Side-chain choices in a minibinder for Cdc14

The target is Cell division control protein 14 from Schizosaccharomyces pombe.

Target sequence: MEDLLNNAKQHLCMRNPKLIRIGLRQVESIVYHVAKPSHDDKIPREIFLKLQDSPLYNSTTPCIYALDSLLEYQQNEEAYEKNFQFIQKLIDDLLHVIEGLVLIHPKSQTLFEDKATLRLFIHLLQPSQPSMLQVAAMKTLVCIMADRPLAIRLFEQINGLQQICVVFKHKQTSQDTRFQILEFFYFYLSPEPYSIDVIAYRKTRTEKQAYLSKYLSNVQGLRDDLDKFQPFGKLDETFD

Starting binder sequence: MVERSDKGIIVILRAAYDINKPEVYEIYEIDLKEEFEKADPNLSDDDKIYAALRKFFQVFFKVELEVLEEIKKQLS

Predicted complex (target, then binder):
């Protein structure tokens, strides 16, 4: 396991899209295998999760580094124009692997509690980005932010919500992206946890509604929908 | 789940209510163009689109709750 994770990390860190793809496929294969409900595979899952606790073997850090590398390539008009389909697909696959890593190892969410890392998602949400990447970025943001108020607060501070609202209103934005953004708004307006490790960063639903209302009309309607249907579980009635 | 049709933007939701028969599902359709046209005529086009998308999620949340309640009955 260790040698496989080290080899994948080396490839992901090479700042070359073809080498990044090799490392990504190695991590993707491990995540896919570990995520399957299998009686015989329980031991490999436990070993993998212990290794993800280690900075030496964590796969999320090199995936973030690879994302930064691929976004840099995207900004290079000459190289990107010749390879744009390959780069777009690779970024999309990388975001899905990041989602898988965060879902199976929630402690890795803390690696996104950093403004520089969160700015990568703002770049993916620019109106010039393909819809496929905007959708993937929104899904990945929800996975990163779930139960992690600090990531949400940092994303607010870098004008992340303002950028999401710009994309939501942009006339050329696809309906798939608008669906994904609206789902994020429902998530954002959901109660945040009270656990001691995150309570200092917590905002109430009322505070978040007031903030989001600067950029989006009828936020009360979204809150009414959450109160009626409770799609994310029971609402916390205390201090909201 | 988002699917388009020749008659407009129709969003299809498939809901499986029987945990033993996941291939058996009910279909719900929301016509986003129709919902856009039904929206308050005083709204901007962007706000009409927003209202139409919100209508889809209202249906989605309702169906999701009904599925969860039915599955709880089957597991009780």
């Amino acid at each position: 396991m260790e040698d496989l994770l080290n080899n994948a990390k080396q490839h992901l860190c090479m700042r070359n899209p073809k080498l990044i793809r090799i490392g990504l496929r190695q991590v993707e294969s491990i995540v896919y295998h570990v995520a399957k409900p299998s009686h015989d595979d329980k031991i490999p899952r436990e070993i993998f999760l212990k290794l993800q606790d280690s900075p030496l073997y964590n796969s999320t850090t090199p995936c973030i580094y690879a994302l930064d590398s691929l976004l840099e390539y995207q900004q290079n008009e000459e190289a990107y124009e010749k390879n744009f389909q390959f780069i777009q697909k690779l970024i999309d696959d990388l975001l899905h692997v990041i989602e898988g890593l965060v879902l199976i190892h929630p402690k890795s969410q803390t690696l996104f509690e950093d403004k520089a890392t969160l700015r990568l998602f703002i770049h993916l949400l620019q109106p010039s980005q393909p819809s496929m990447l905007q959708v993937a970025a929104m899904k990945t943001l929800v996975c990163i932010m779930a139960d992690r108020p600090l990531a949400i607060r940092l994303f607010e501070q870098i004008n992340g919500l303002q950028q999401i609202c710009v994309v939501f209103k942009h006339k050329q934005t696809s309906q798939d992206t608008r669906f994904q953004i609206l789902e994020f708004f429902y998530f954002y307006l959901s109660p945040e946890p009270y656990s001691i490790d995150v309570i200092a960063y917590r905002k109430t639903r009322t505070e978040k509604q007031a903030y989001l209302s600067k950029y989006l009309s009828n936020v009360q309607g979204l809150r009414d929908d959450l109160d009626k249907f409770q799609p994310f579980g029971k609402l916390d009635e205390t201090f909201d | 789940m988002v699917e388009r049709s020749d008659k407009g933007i129709i969003v299809i939701l498939r809901a499986a209510y029987d945990i033993n028969k996941p291939e058996v599902y009910e279909i719900y359709e929301i016509d986003l163009k129709e919902e856009f046209e039904k929206a308050d005529p005083n709204l901007s086009d962007d706000d009409k689109i927003y209202a139409a998308l919100r209508k889809f999620f209202q249906v989605f949340f309702k169906v999701e709750l009904e599925v969860l309640e039915e599955i709880k009955k089957q597991l009780s």

Every structure and binding outcome here is a computed prediction, not a measurement.

Q: The starting binder is the first template, the best design so far against which a candidate is judged. What does F56A+F57L, in its second helix, do?

A: Predicted affinity falls sharply. In the template, both rings touch target Phe179, and binder Phe57 also meets target Leu182, Glu183 and Tyr186. The candidate cannot be placed reliably on the target. Lost nonpolar bulk is a plausible cause, though neither mutation is tested alone.

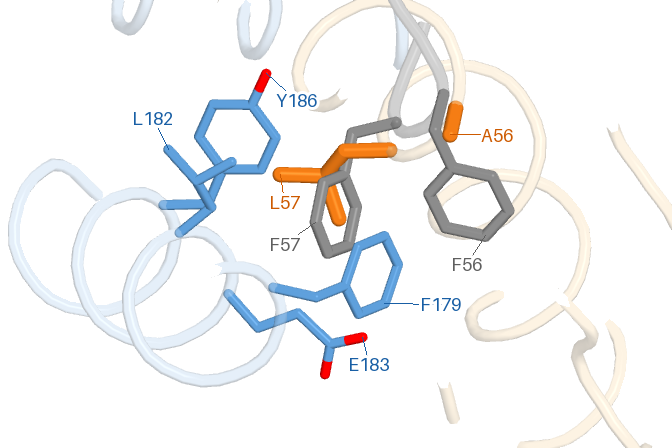
F56A+F57L near target Phe179, Leu182, Glu183 and Tyr186, with old side chains gray, new ones orange and target residues blue. The close-ups each come from a single predicted structure, whose polar contacts are dashed; some don't hold up in repeat predictions, and the text doesn't count them.

Q: How does L65Q, farther along that helix, fare?

A: It is predicted to boost binding and enters the template. Binder Leu65 has no consistent target contact, while glutamine grazes target Phe229. A polar amide may suit this interface edge, but so light a contact explains little.

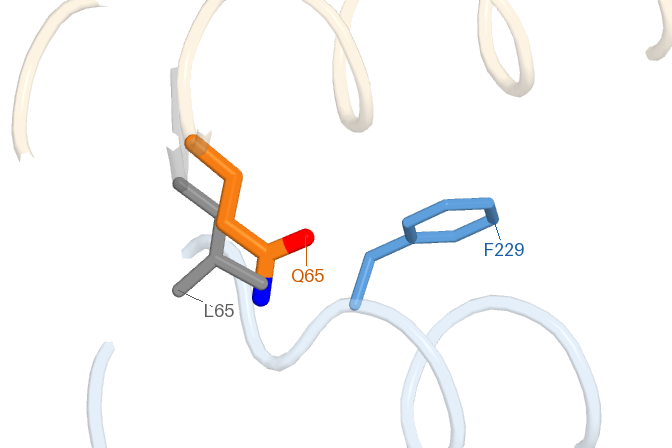
L65Q beside target Phe229.

Q: What follows from I49M, early in the second helix?

A: Predicted affinity is essentially unchanged, so the template stays. The flexible methionine only brushes target Arg178, where isoleucine rests more fully. A new hydrogen bond from the binder's Gly8 backbone to target Gln175 may compensate.

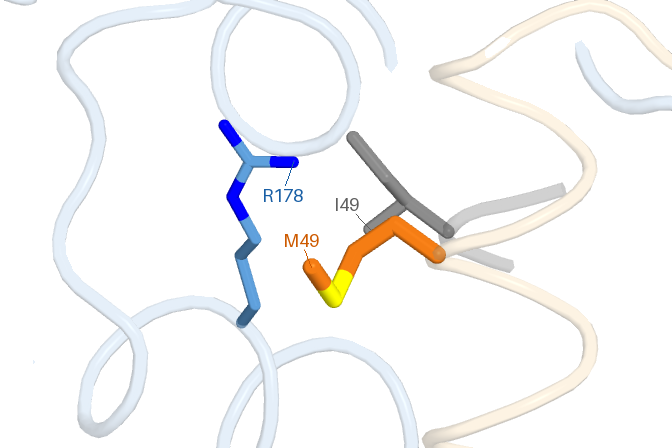
I49M beside target Arg178.

Q: And Y50L, at the next position?

A: Predicted affinity holds steady, and the mutation is not kept. Leucine retains tyrosine's contacts with target Phe168, Leu182 and Leu216, but gives up Leu222 and the hydrogen bonds to the backbone of Ser217 and Asn218. Those bonds may be dispensable, or offset by new contacts elsewhere, such as binder Leu53 with target Leu182.

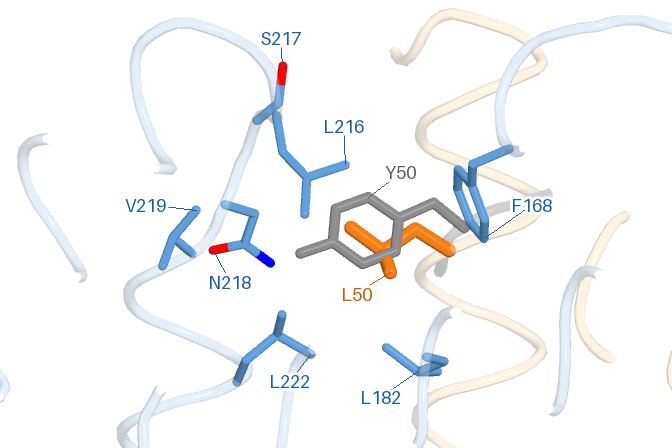
Y50L among target Phe168, Leu182, Leu216, Ser217, Asn218 and Leu222.

Q: What is the effect of R4W, in the binder's first strand?

A: Predicted affinity is about the same, leaving the template as it is. Tryptophan forfeits arginine's salt bridge to target Asp176 but still lies against Phe179. New backbone-mediated hydrogen bonds with target Gln175 and Phe229 may balance the loss.

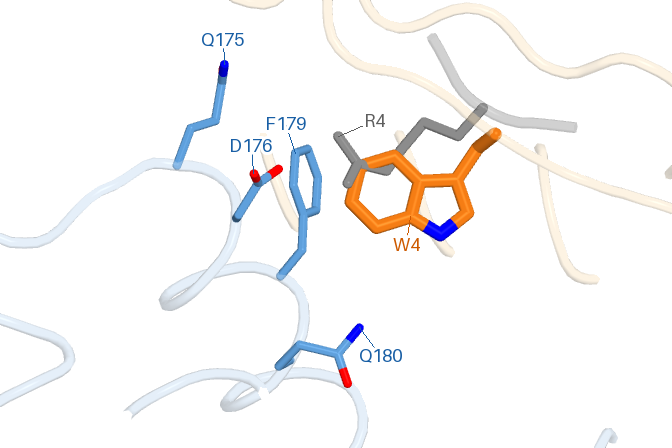
R4W near target Asp176 and Phe179.

Q: How does Q58K, in the second helix, compare?

A: Predicted affinity decreases, so binder Gln58 stays. Both side chains touch target Asp225 and Phe229, but glutamine's hydrogen bond to Asp225 disappears, and lysine forms no salt bridge in its place. A well-placed amide seems worth more here than an opposite charge nearby.

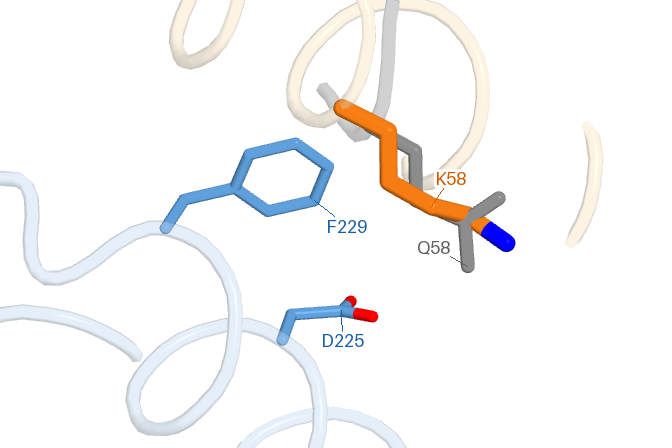
Q58K beside target Asp225 and Phe229.

Q: What happens with Y50I, in the same helix?

A: It is predicted to diminish binding and is set aside. Of tyrosine's partners, isoleucine keeps only target Phe168 and Leu216. The tolerated leucine also reaches target Leu182, which suggests that isoleucine, branching closer to the backbone, fills this hydrophobic patch less well.

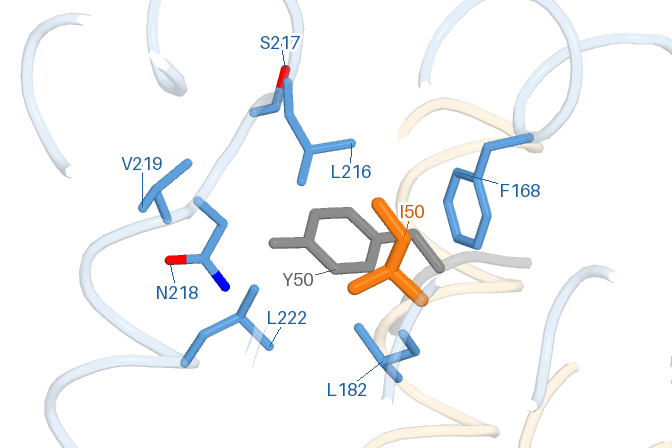
Y50I among target Phe168, Leu182, Leu216 and Leu222.

Q: What does V11D do in the binder's second strand?

A: Predicted affinity is far lower, and the template stands. Valine sits against target Phe179, whereas the aspartate candidate has no dependable bound arrangement. The likely cost is stripping water from a charge next to an aromatic ring.

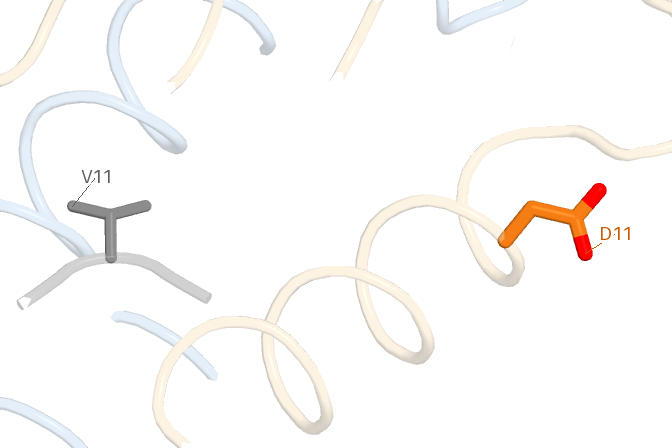
V11D, with the old binder overlaid on the new pose.

Q: How does I49M+F60L, with both mutations in the second helix, fare?

A: Predicted affinity rises slightly, and both join the template. Methionine contacts target Arg178 as isoleucine does, and neither residue at binder position 60 steadily touches the target. Since I49M alone is neutral, F60L or the pairing may be responsible, but the contacts do not show how.

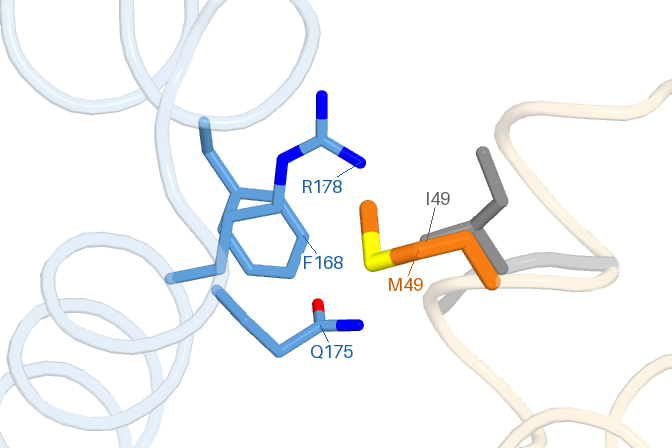
I49M near target Phe168, Gln175 and Arg178.

Q: What comes of I9N, in a binder loop?

A: Predicted affinity increases, making this the template. Isoleucine has no lasting contact in the preceding template. Asparagine lightly touches target Gln175, and the binder's Gly8 backbone gains a hydrogen bond to that residue. A polar side chain may help the loop settle there.

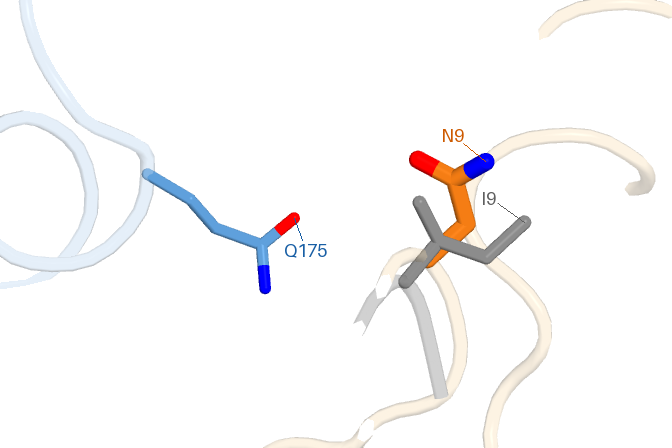
I9N beside target Gln175.

Q: What about R4H+D6V, in the first strand?

A: The pair is predicted to diminish binding and is not adopted. Valine removes a negative charge near target Asp176 and touches Phe179, but histidine loses arginine's Asp176 salt bridge and Phe179 contact. Binder Gly8 and Leu32 also release target Gln175. These losses appear to outweigh whatever valine offers.

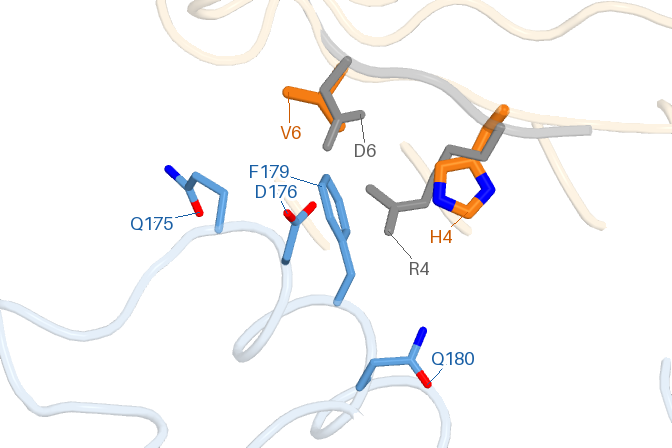
R4H+D6V near target Gln175, Asp176 and Phe179.

Q: How does V11Y, in the second strand, compare?

A: Predicted affinity is lower, so valine remains. Tyrosine still meets target Phe179, but binder Arg4 loses its salt bridge, and binder Gly8 and Leu32 lose target Gln175, although Asn9 gains a hydrogen bond to it. The larger ring probably displaces its neighbors.

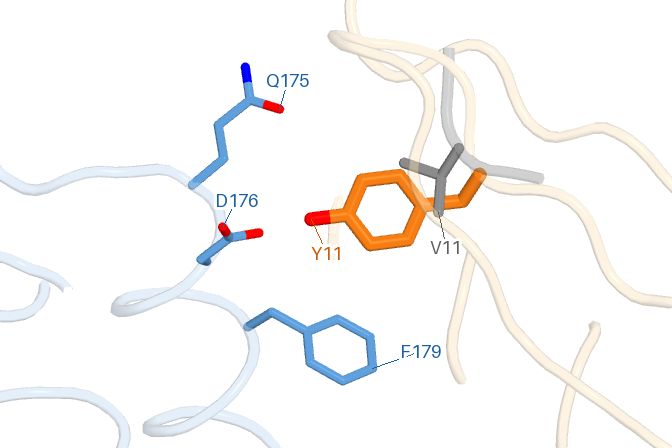
V11Y near target Gln175, Asp176 and Phe179.

Q: What results from D6V+F56A, spanning the first strand and second helix?

A: Predicted affinity rises greatly, and both mutations are carried forward. Valine replaces a like charge near target Asp176 with packing against Gln175, Asp176 and Phe179, while alanine retains only a trace of the ring's Phe179 contact. Binder Arg4 switches its salt bridge from target Asp176 to Glu183, and binder Asn9 takes over from Gly8 in hydrogen bonding to target Gln175. Relieved repulsion and repacking around Phe179 may act together. Each mutation also occurs in an unfavorable pair, and neither can be credited alone.

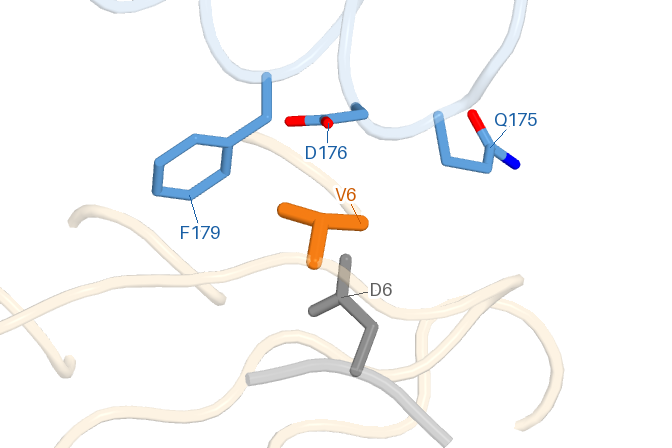
D6V beside target Gln175, Asp176 and Phe179.

Q: What does Y50M+R54T do in the second helix?

A: Predicted affinity decreases steeply, and the template is retained. Methionine stays among the target's hydrophobic residues but loses Leu182 and the backbone hydrogen bonds at Ser217 and Asn218. Threonine touches target Asp225 without arginine's salt bridge to it or hydrogen bond to the Gly221 backbone. Because Y50L tolerates losing tyrosine's bonds, the removal of binder Arg54 is a reasonable suspect, though it is not isolated.

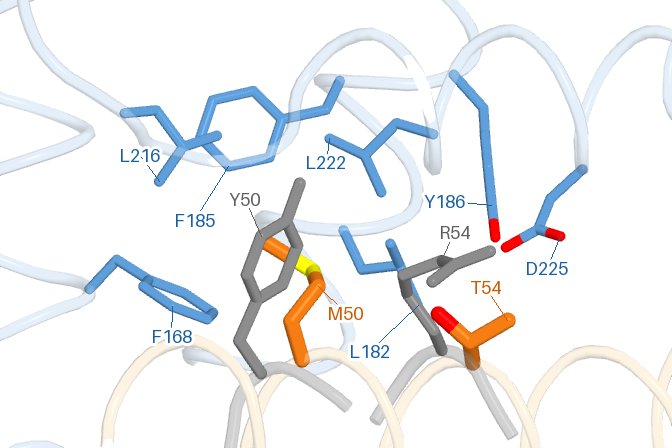
Y50M+R54T among target Phe168, Leu182, Phe185, Leu216, Leu222 and Asp225.

Q: How does R4F, in the first strand, fare?

A: Predicted affinity falls, so arginine stays. Phenylalanine preserves the contact with target Phe179 but cannot form the salt bridge to Glu183. R4W is neutral in an earlier template where arginine pairs with target Asp176, so the charge may matter more in the present arrangement, or the two rings may fit differently.

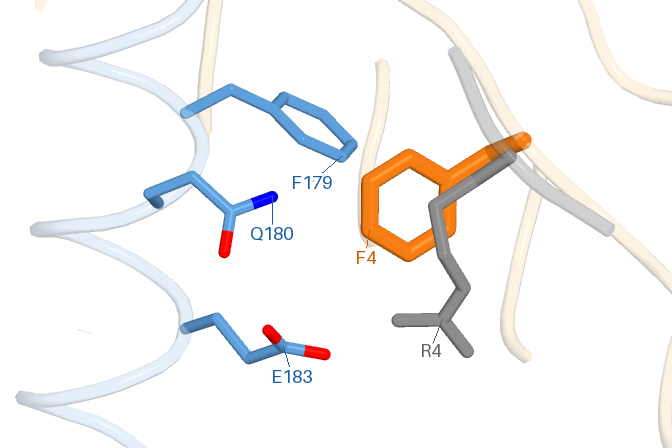
R4F near target Phe179, Gln180 and Glu183.

The best design overall carries D6V+I9N+I49M+F56A+F60L+L65Q, and its predicted affinity is far higher than the starting binder's, with a confidently modeled interface.

Final binder sequence: MVERSVKGNIVILRAAYDINKPEVYEIYEIDLKEEFEKADPNLSDDDKMYAALRKAFQVLFKVEQEVLEEIKKQLS

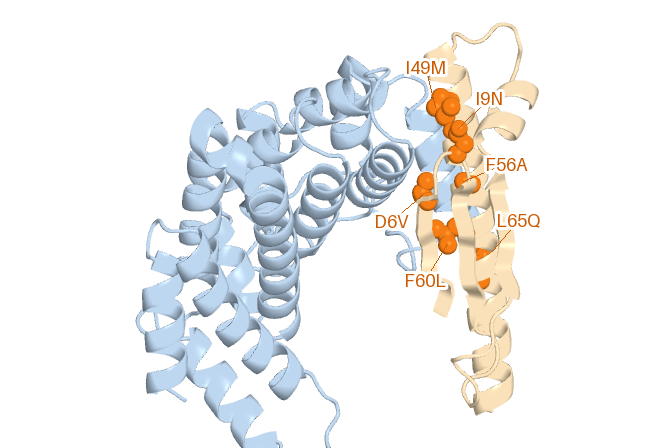
The final complex, with the target pale blue, the binder pale orange and side chains that differ from the start as orange spheres.

The predictions favor a binder that covers this target's hydrophobic surface and borders it with well-placed polar groups. In the binder's second helix, Tyr50 and Leu53 cover target Phe168 and its neighbors, Phe57 spans target Phe179 to Tyr186, and Phe61 meets target Tyr186, Phe229 and Pro231. Position 50 appears to need a side chain that reaches target Leu182, as tyrosine and leucine do. Arginine at 54 and glutamine at 58 engage target Asp225, while amides at binder positions 9 and 65 hydrogen bond to target Gln175 and the Phe229 backbone.

Around target Phe179, the favored arrangement has compact nonpolar residues at binder positions 6 and 11, alanine at 56 in company with Val6, and Arg4 reaching target Glu183. The predictions disfavor aspartate or a bulky ring at 11, isoleucine at 50, lysine at 58, shrinking 56 and 57 together, Y50M+R54T, and giving up the Glu183 salt bridge. A negative charge beside target Asp176 is probably best avoided too.